Mutating a nanobody against a DUF4829 domain-containing protein

Target, the DUF4829 domain-containing protein from Lachnospira eligens (possibly one domain of it): MEDAVKVIKRKFKHMKGFELHKVYFVDDEFSESTLQAVNAKGKKQGWTEKFTQVVYFQTDFQTPIKESDINNPEWEANTEYIHYGWTLARSDGGKWRIISEGY

Starting nanobody, numbered sequentially along the chain: QVQLQESGGGLVQAGGSLRLSCAASGRTFGIKAMGWYRQAPGKERELVATISAGGSEDYADSVRGRFTIARDNAKNTVYLQMNSLNPEDTAVYYCNAVQRNLITDELTDYWGQGTQVTVSS

Structure prediction before any mutation:
């Protein structure tokens, strides 16, 4: 869990002009069908590991003032996004990967 | 499961104002939109207003300019400010939330129990 939070924090550290305000743990429940869906989505993204754990987080973050600093076409400049969701997954002992994000 | 609790309905004279509130609780991750619908006796439930998580608003033509939707994300609450009310606004008002499964992209609607708004002439 704490290592998954570090993945989110590191992502925001590399996004110039963004401010990460809060991170919320939401849930780490998963079923066999959820694991199957996560693995299918990860494979489409090019991940080769078999995921065995899933975690859901939310963040509150502020986008930069400059539109040119926005790195996601769905994000507006100078806007606070509240309770924006993040799905992370990993293999046993593996690194956490971001599988999906958004509302 | 998302639970929606409406408040703020009641009886008001024509030309008056009311403010509805709807608080979401439970598993509130992935809520991409919230909104208000209404149903008058003998009519179909109709859209009144919606607001996305990013703040984009949409209104039915019949309420545009009179009603304002707003969202307080910190409280997981949506509001409907209803001004210049007329008897045709009389209805049960329902809160709606649309939740997206972030993995499968499947959408689920949640509904409140409704709150009565009655506008007398």
């Amino acid at each position: 869990m704490e290592d998954a939070v570090k993945v989110i924090k590191r992502k925001f550290k590399h996004m110039k002009g963004f401010e990460l305000h809060k991170v919320y743990f939401v849930d780490d429940e998963f079923s066999e069908s959820t694991l199957q869906a996560v693995n299918a989505k990860g494979k489409k993204q090019g991940w080769t590991e078999k995921f065995t754990q899933v975690v859901y987080f939310q963040t509150d973050f502020q986008t930069p003032i400059k539109e040119s600093d926005i790195n996601n076409p769905e994000w507006e400049a100078n806007t606070e996004y509240i309770h924006y969701g993040w799905t992370l997954a990993r293999s046993d002992g593996g690194k956490w990967r971001i599988i999906s994000e958004g509302y | 499961q998302v639970q929606l609790q409406e408040s703020g309905g009641g009886l008001v004279q024509a030309g008056g104002s009311l403010r509805l509130s709807c608080a979401a609780s439970g598993r509130t991750f992935g809520i991409k939109a919230m909104g208000w619908y209404r149903q008058a006796p003998g009519k179909e439930r109709e859209l009144v207003a919606t607001i996305s998580a990013g703040g984009s608003e949409d209104y039915a033509d019949s309420v545009r300019g009179r009603f304002t939707i707003a969202r307080d994300n910190a409280k997981n609450t949506v509001y409907l400010q209803m001004n210049s009310l007329n008897p045709e606004d009389t209805a049960v008002y329902y809160c709606n939330a649309v939740q997206r499964n972030l993995i499968t992209d499947e959408l689920t609607d949640y509904w409140g129990q409704g709150t009565q708004v009655t506008v007398s002439s």

All structures and effects here are model-based predictions, and none has been tested experimentally.

Round 1. What threonine 104 to valine produces is weaker predicted binding. The binder's Thr104, in CDR3, only grazes target Ala37. With its hydroxyl replaced by a methyl, the binder has no reliably predicted pose, so contacts cannot explain the loss. The starting design remains the parent sequence.

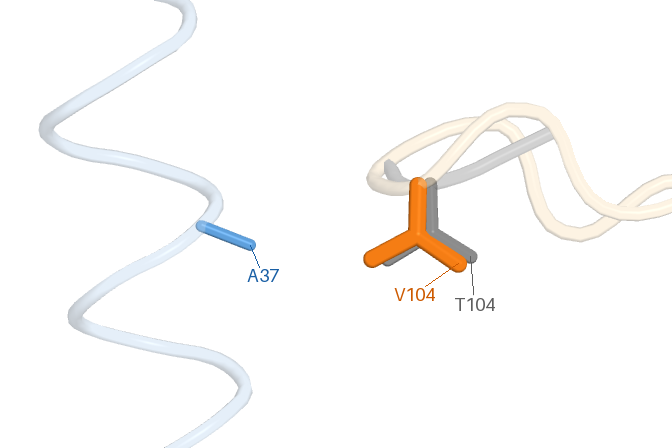
Threonine 104 to valine near target Ala37, with the old side chain gray, the new one orange and target residues blue. Dashes in these pictures mark polar contacts in a single prediction; the description keeps to bonds found in a majority of the models.

Round 2. Alanine 53 to isoleucine with glycine 54 to valine likely makes the binder neither tighter nor looser. In CDR2, Ile53 lies against target Tyr103, as alanine did. Val54 rests on target Tyr81 and Tyr103, where glycine only skimmed Tyr81. The added packing brings no net gain, and neither mutation is kept.

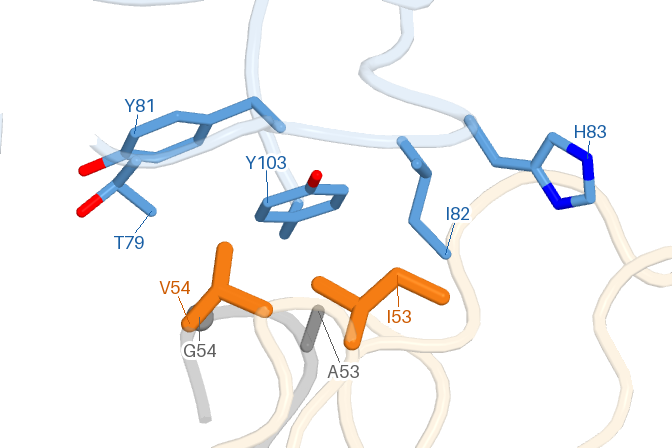
Glycine 54 to valine and alanine 53 to isoleucine, with target Tyr81, Ile82, His83 and Tyr103.

Round 3. The predicted interface for phenylalanine 29 to isoleucine is better than that of the parent sequence. This CDR1 residue keeps its contacts with target Val26 and Gln58 and adds Tyr56 and Gly85, while the binder's Arg27 also reaches Tyr56. A compact, branched side chain seems to fit these strands better than a flat ring. Ile29 is carried forward.

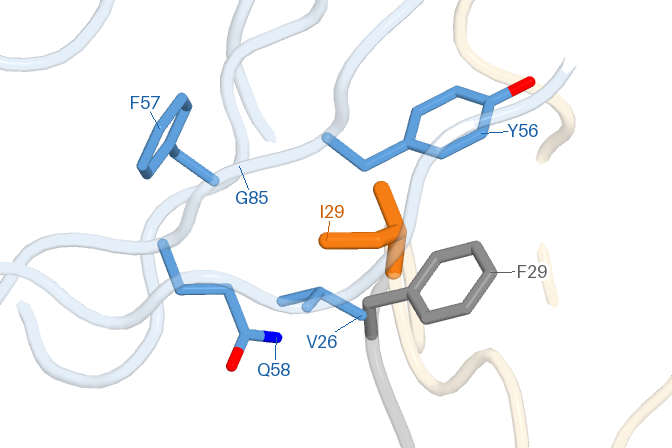
Phenylalanine 29 to isoleucine, with target Val26, Tyr56, Gln58 and Gly85.

Round 4. The form with arginine 27 to glycine and threonine 104 to tyrosine is predicted to grip the target less tightly. The binder's Arg27 had salt bridges to target Asp27 and Glu29, which glycine cannot make. In an altered pose, Tyr104 lies along target Val38, Lys41, Gly42 and Gln45, with hydrogen bonds to the backbone there. The lost charge pairs may outweigh this, but the two effects cannot be separated. Both mutations are dropped.

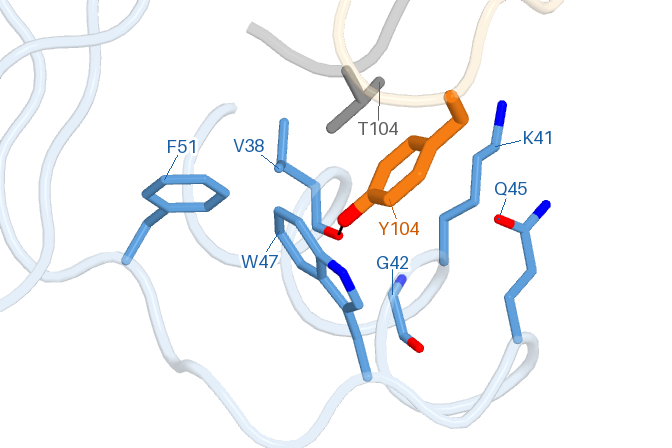
Threonine 104 to tyrosine, with the old binder laid onto the new pose, beside target Val38, Lys41, Gly42 and Gln45.

Round 5. Basically, glycine 54 to leucine pushes predicted binding sharply upward. Glycine had no lasting contact with the target, whereas leucine settles against its Tyr81 and Tyr103. Burying a nonpolar side chain on these rings is the likely benefit. Valine touched both in round 2 without a gain, but it is shorter and came with a second mutation. Leu54 joins the parent sequence.

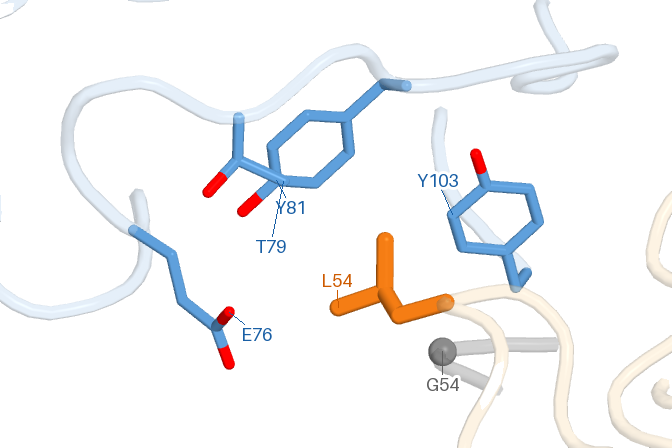
Glycine 54 to leucine, with target Glu76, Thr79, Tyr81 and Tyr103.

Round 6. Isoleucine 29 to tryptophan produces much weaker predicted binding. Tryptophan keeps target Val26 and adds Asp27, but leaves Tyr56 and Gln58. Nearby, the binder's Arg27 loses target Glu29 and Tyr56, and its Thr28 loses a backbone hydrogen bond to Gln58. The indole is probably too bulky for a site that already prefers isoleucine to phenylalanine. Ile29 stays.

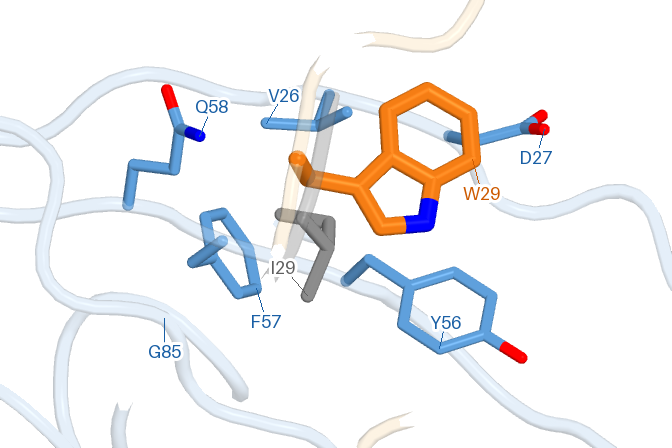
Isoleucine 29 to tryptophan, with target Val26, Asp27, Tyr56 and Gln58.

Round 7. Arginine 100 to isoleucine likely makes the binder looser than the parent sequence. Arg100, in CDR3, lies against target Tyr103 and hydrogen-bonds to its backbone. Isoleucine hardly reaches that residue, and the binder's Leu102 also comes off it. The position appears to need arginine's length and hydrogen-bonding tip, and Arg100 is retained.

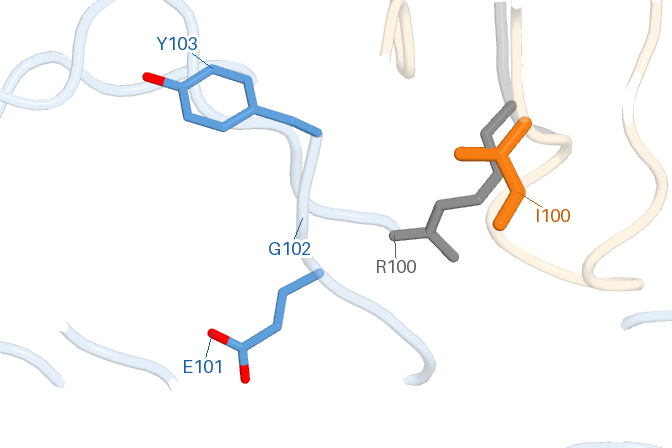
Arginine 100 to isoleucine, with target Glu101, Gly102 and Tyr103.

Round 8. The predicted interface for threonine 28 to glutamate is about as good as that of the parent sequence. Either residue hydrogen-bonds to target Gln58 through the binder's backbone, which may be why the side chain matters little. The mutation is not kept.

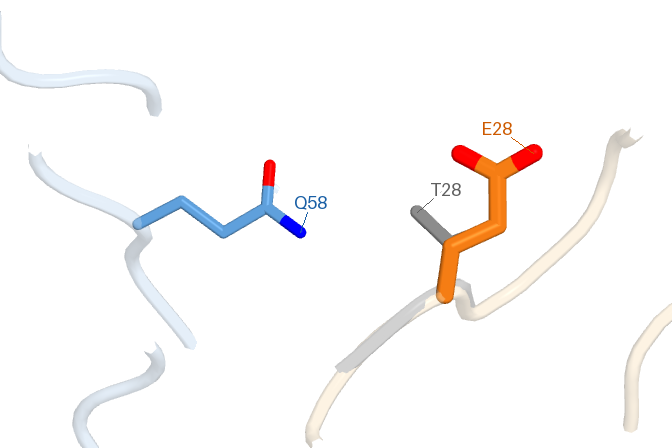
Threonine 28 to glutamate beside target Gln58.

Round 9. The isoleucine 31 to valine form is expected to grip the target about as tightly as the parent sequence. Both side chains only brush target Tyr103, so there is little packing to lose. The hydrogen bond from the binder's Thr28 to target Gln58 disappears at no evident cost. Ile31 stays.

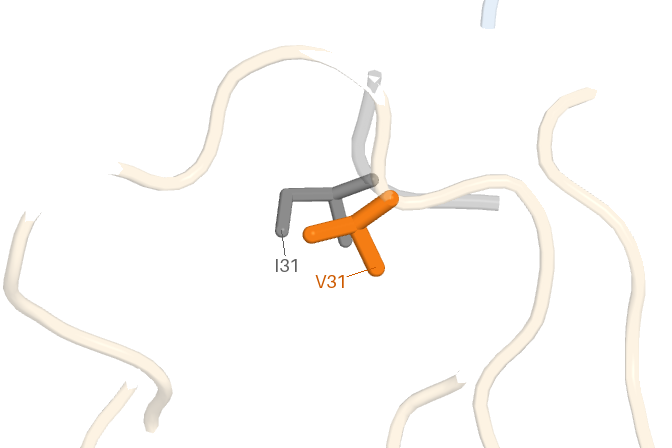
Isoleucine 31 to valine, with no target residue close enough to be drawn.

Round 10. Arginine 27 to isoleucine pushes predicted binding steeply downward. Arginine lay against target Asp27 and Tyr56 and paired with the carboxylates of Asp27 and Glu29. The variant's pose is too uncertain to read contacts from, but the result agrees with round 4 in suggesting that this acidic patch wants a positive partner. The mutation is discarded.

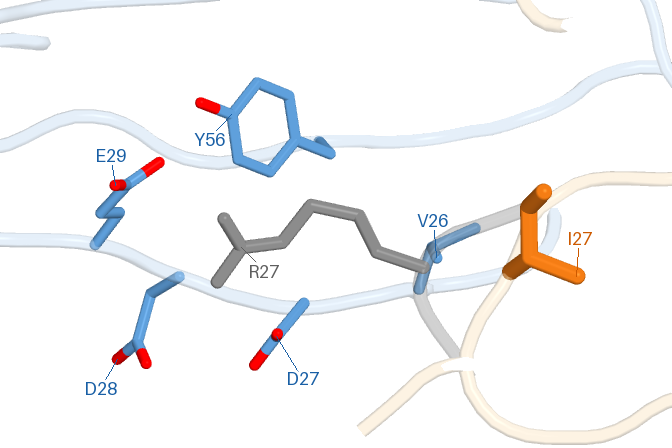
Arginine 27 to isoleucine, with the variant laid onto the earlier pose, near target Asp27, Glu29 and Tyr56.

Round 11. What isoleucine 31 to glutamate produces is far weaker predicted binding. Glutamate only skims target His83 and Tyr103, so its own contacts explain little. The binder's Arg27 loses target Glu29 and Tyr56, and Thr28 loses Gln58, while Gly30 and Leu102 pick up Tyr56. Since valine was tolerated, the charge may be unsettling CDR1. The parent sequence is unchanged.

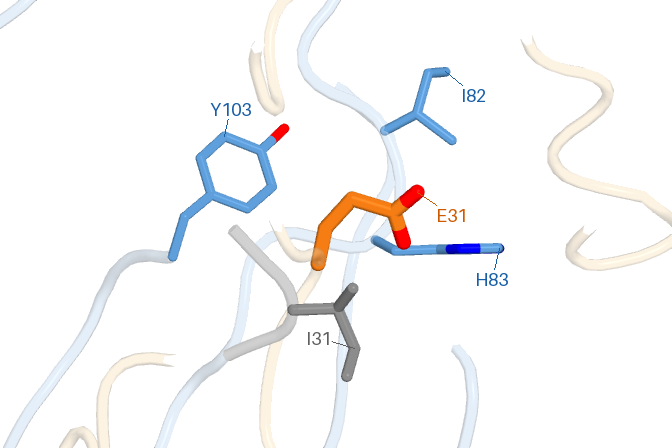
Isoleucine 31 to glutamate, with target Ile82, His83 and Tyr103.

Round 12. Alanine 53 to glycine with leucine 54 to phenylalanine likely makes the binder tighter. Phe54 keeps target Tyr81 and Tyr103 and extends to Glu74, Trp75 and Tyr84, a largely aromatic cluster that should suit a ring. Gly53 nearly lets go of Tyr103, while the binder's framework Asn73 gains hydrogen bonds to Tyr103 and the Ile82 backbone. Some contacts go, including the salt bridge from the binder's Arg27 to target Glu29. The gain belongs to the pair, and both are carried forward.

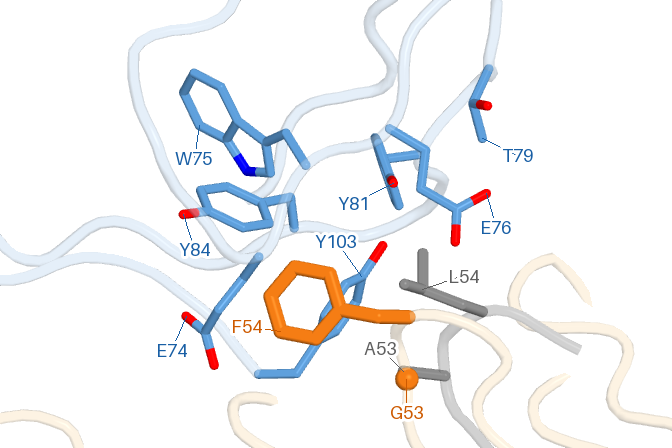
Leucine 54 to phenylalanine and alanine 53 to glycine, with target Glu74, Trp75, Tyr81, Tyr84 and Tyr103.

Round 13. The predicted interface for phenylalanine 54 to glycine with isoleucine 103 to glycine is far worse than that of the parent sequence. Gly54 all but vacates the aromatic cluster. The binder's Ile103, in CDR3, sat among target Ala37, Val38 and Lys41 on a helix and Tyr56 and Thr87 on strands, whereas glycine only grazes the helix. Two nonpolar anchors go at once, so their shares are unknown. Neither mutation is kept.

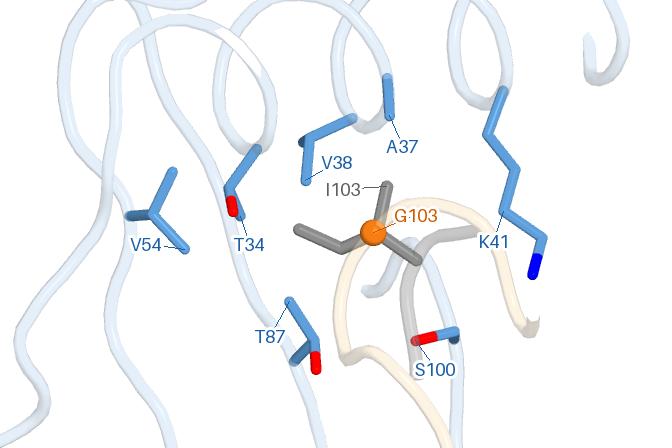
Isoleucine 103 to glycine, with target Thr34, Ala37, Val38, Lys41 and Thr87.

Round 14. The phenylalanine 54 to valine form is predicted to grip the target far less tightly. Valine holds on to target Tyr81 but loses Glu74, Trp75, Tyr84 and Tyr103. This single mutation shows that position 54 matters in its own right, probably because a short side chain cannot span the cluster. Phe54 stays.

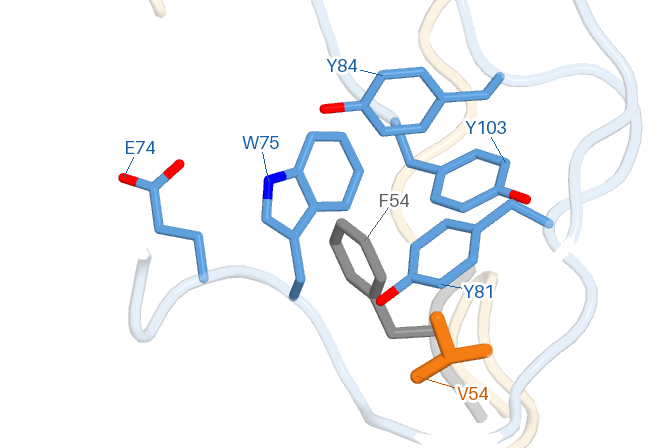
Phenylalanine 54 to valine, with target Glu74, Trp75, Tyr81, Tyr84 and Tyr103.

Round 15. Phenylalanine 54 to methionine with arginine 100 to lysine pushes predicted binding a long way down. Methionine reaches target Trp75, Tyr81 and Tyr103 but misses Glu74 and Tyr84. Lysine keeps the charge, yet loses arginine's hydrogen bonds to the backbone of target Glu101 and Tyr103. Either loss could contribute, and both mutations are dropped.

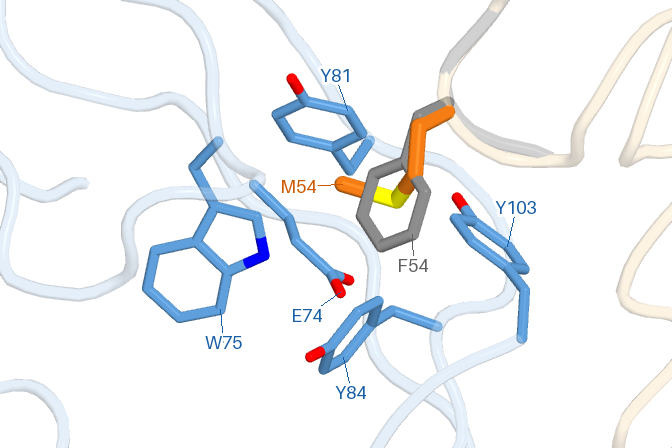
Phenylalanine 54 to methionine, with target Glu74, Trp75, Tyr81, Tyr84 and Tyr103.

Round 16. Phenylalanine 54 to glycine with isoleucine 103 to valine produces much weaker predicted binding. Gly54 again leaves the cluster nearly empty. The binder's Val103 keeps target Ala37 and Val38 but loses Lys41, Tyr56 and Thr87. Given round 14, shrinking position 54 could account for the drop, so valine's own cost is unclear. The parent sequence stands.

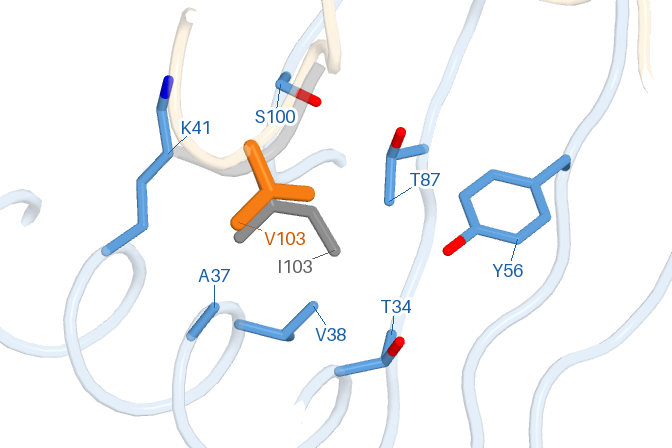
Isoleucine 103 to valine, with target Ala37, Val38, Lys41, Tyr56 and Thr87.

Round 17. Isoleucine 103 to leucine likely leaves the binder neither tighter nor looser. Leucine retains target Ala37, Val38 and Thr87, while giving up Tyr56 and the packing and backbone hydrogen bond at Lys41. A nonpolar side chain of the same size seems sufficient. Ile103 is retained.

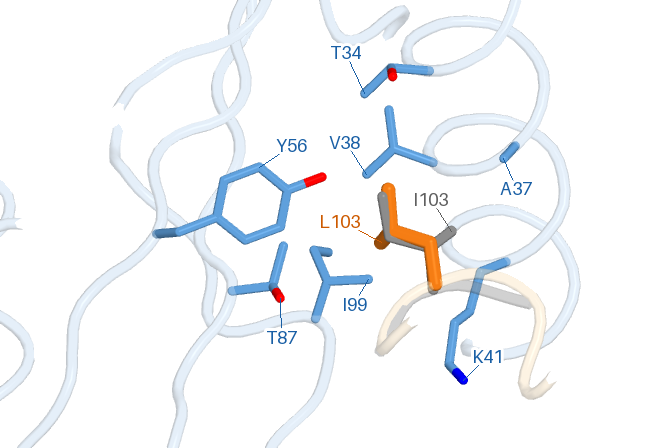
Isoleucine 103 to leucine, with target Ala37, Val38, Lys41, Tyr56 and Thr87.

Round 18. The predicted interface for glycine 53 to alanine is worse than that of the parent sequence. The methyl restores packing against target Tyr103, but the binder's Asn73 loses its hydrogen bonds to Tyr103 and the Ile82 backbone. Glycine therefore helps when Phe54 is present, perhaps by leaving room for those bonds to form. Gly53 stays.

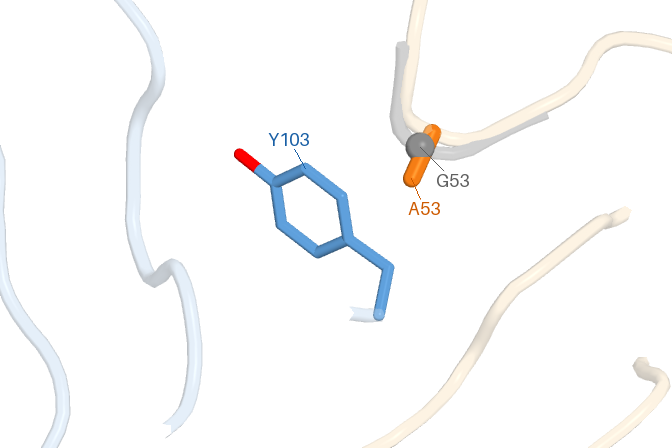
Glycine 53 to alanine beside target Tyr103.

The best design comes from round 12 and carries phenylalanine 29 to isoleucine, alanine 53 to glycine and glycine 54 to phenylalanine. Its interface is modelled with confidence, and it is predicted to bind far better than the starting nanobody.

Final sequence: QVQLQESGGGLVQAGGSLRLSCAASGRTIGIKAMGWYRQAPGKERELVATISGFGSEDYADSVRGRFTIARDNAKNTVYLQMNSLNPEDTAVYYCNAVQRNLITDELTDYWGQGTQVTVSS

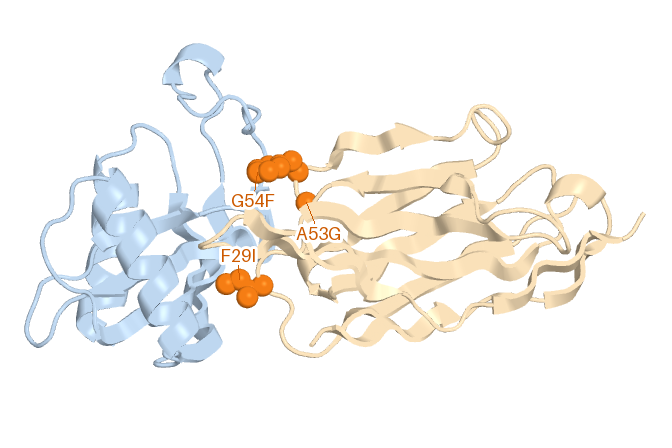
The final complex, with the target pale blue, the binder pale orange and the side chains that differ from the start as orange spheres.

Against this target, the predictions favor a large nonpolar side chain at binder position 54, with phenylalanine spanning target Trp75, Tyr81, Tyr84 and Tyr103. Beside it they favor Gly53, which goes with hydrogen bonding by the binder's Asn73. Position 29 does best with isoleucine against target Val26, Tyr56, Gln58 and Gly85, and position 103 accepts isoleucine or leucine against Ala37, Val38 and Thr87. Arginine is favored at 27, for a salt bridge to target Asp27, and at 100, for hydrogen bonds to the backbone of target Glu101 and Tyr103. The predictions argue against replacing either arginine, and against a small residue at 54, an aromatic ring at 29, glutamate at 31 and, with less certainty, valine at 104.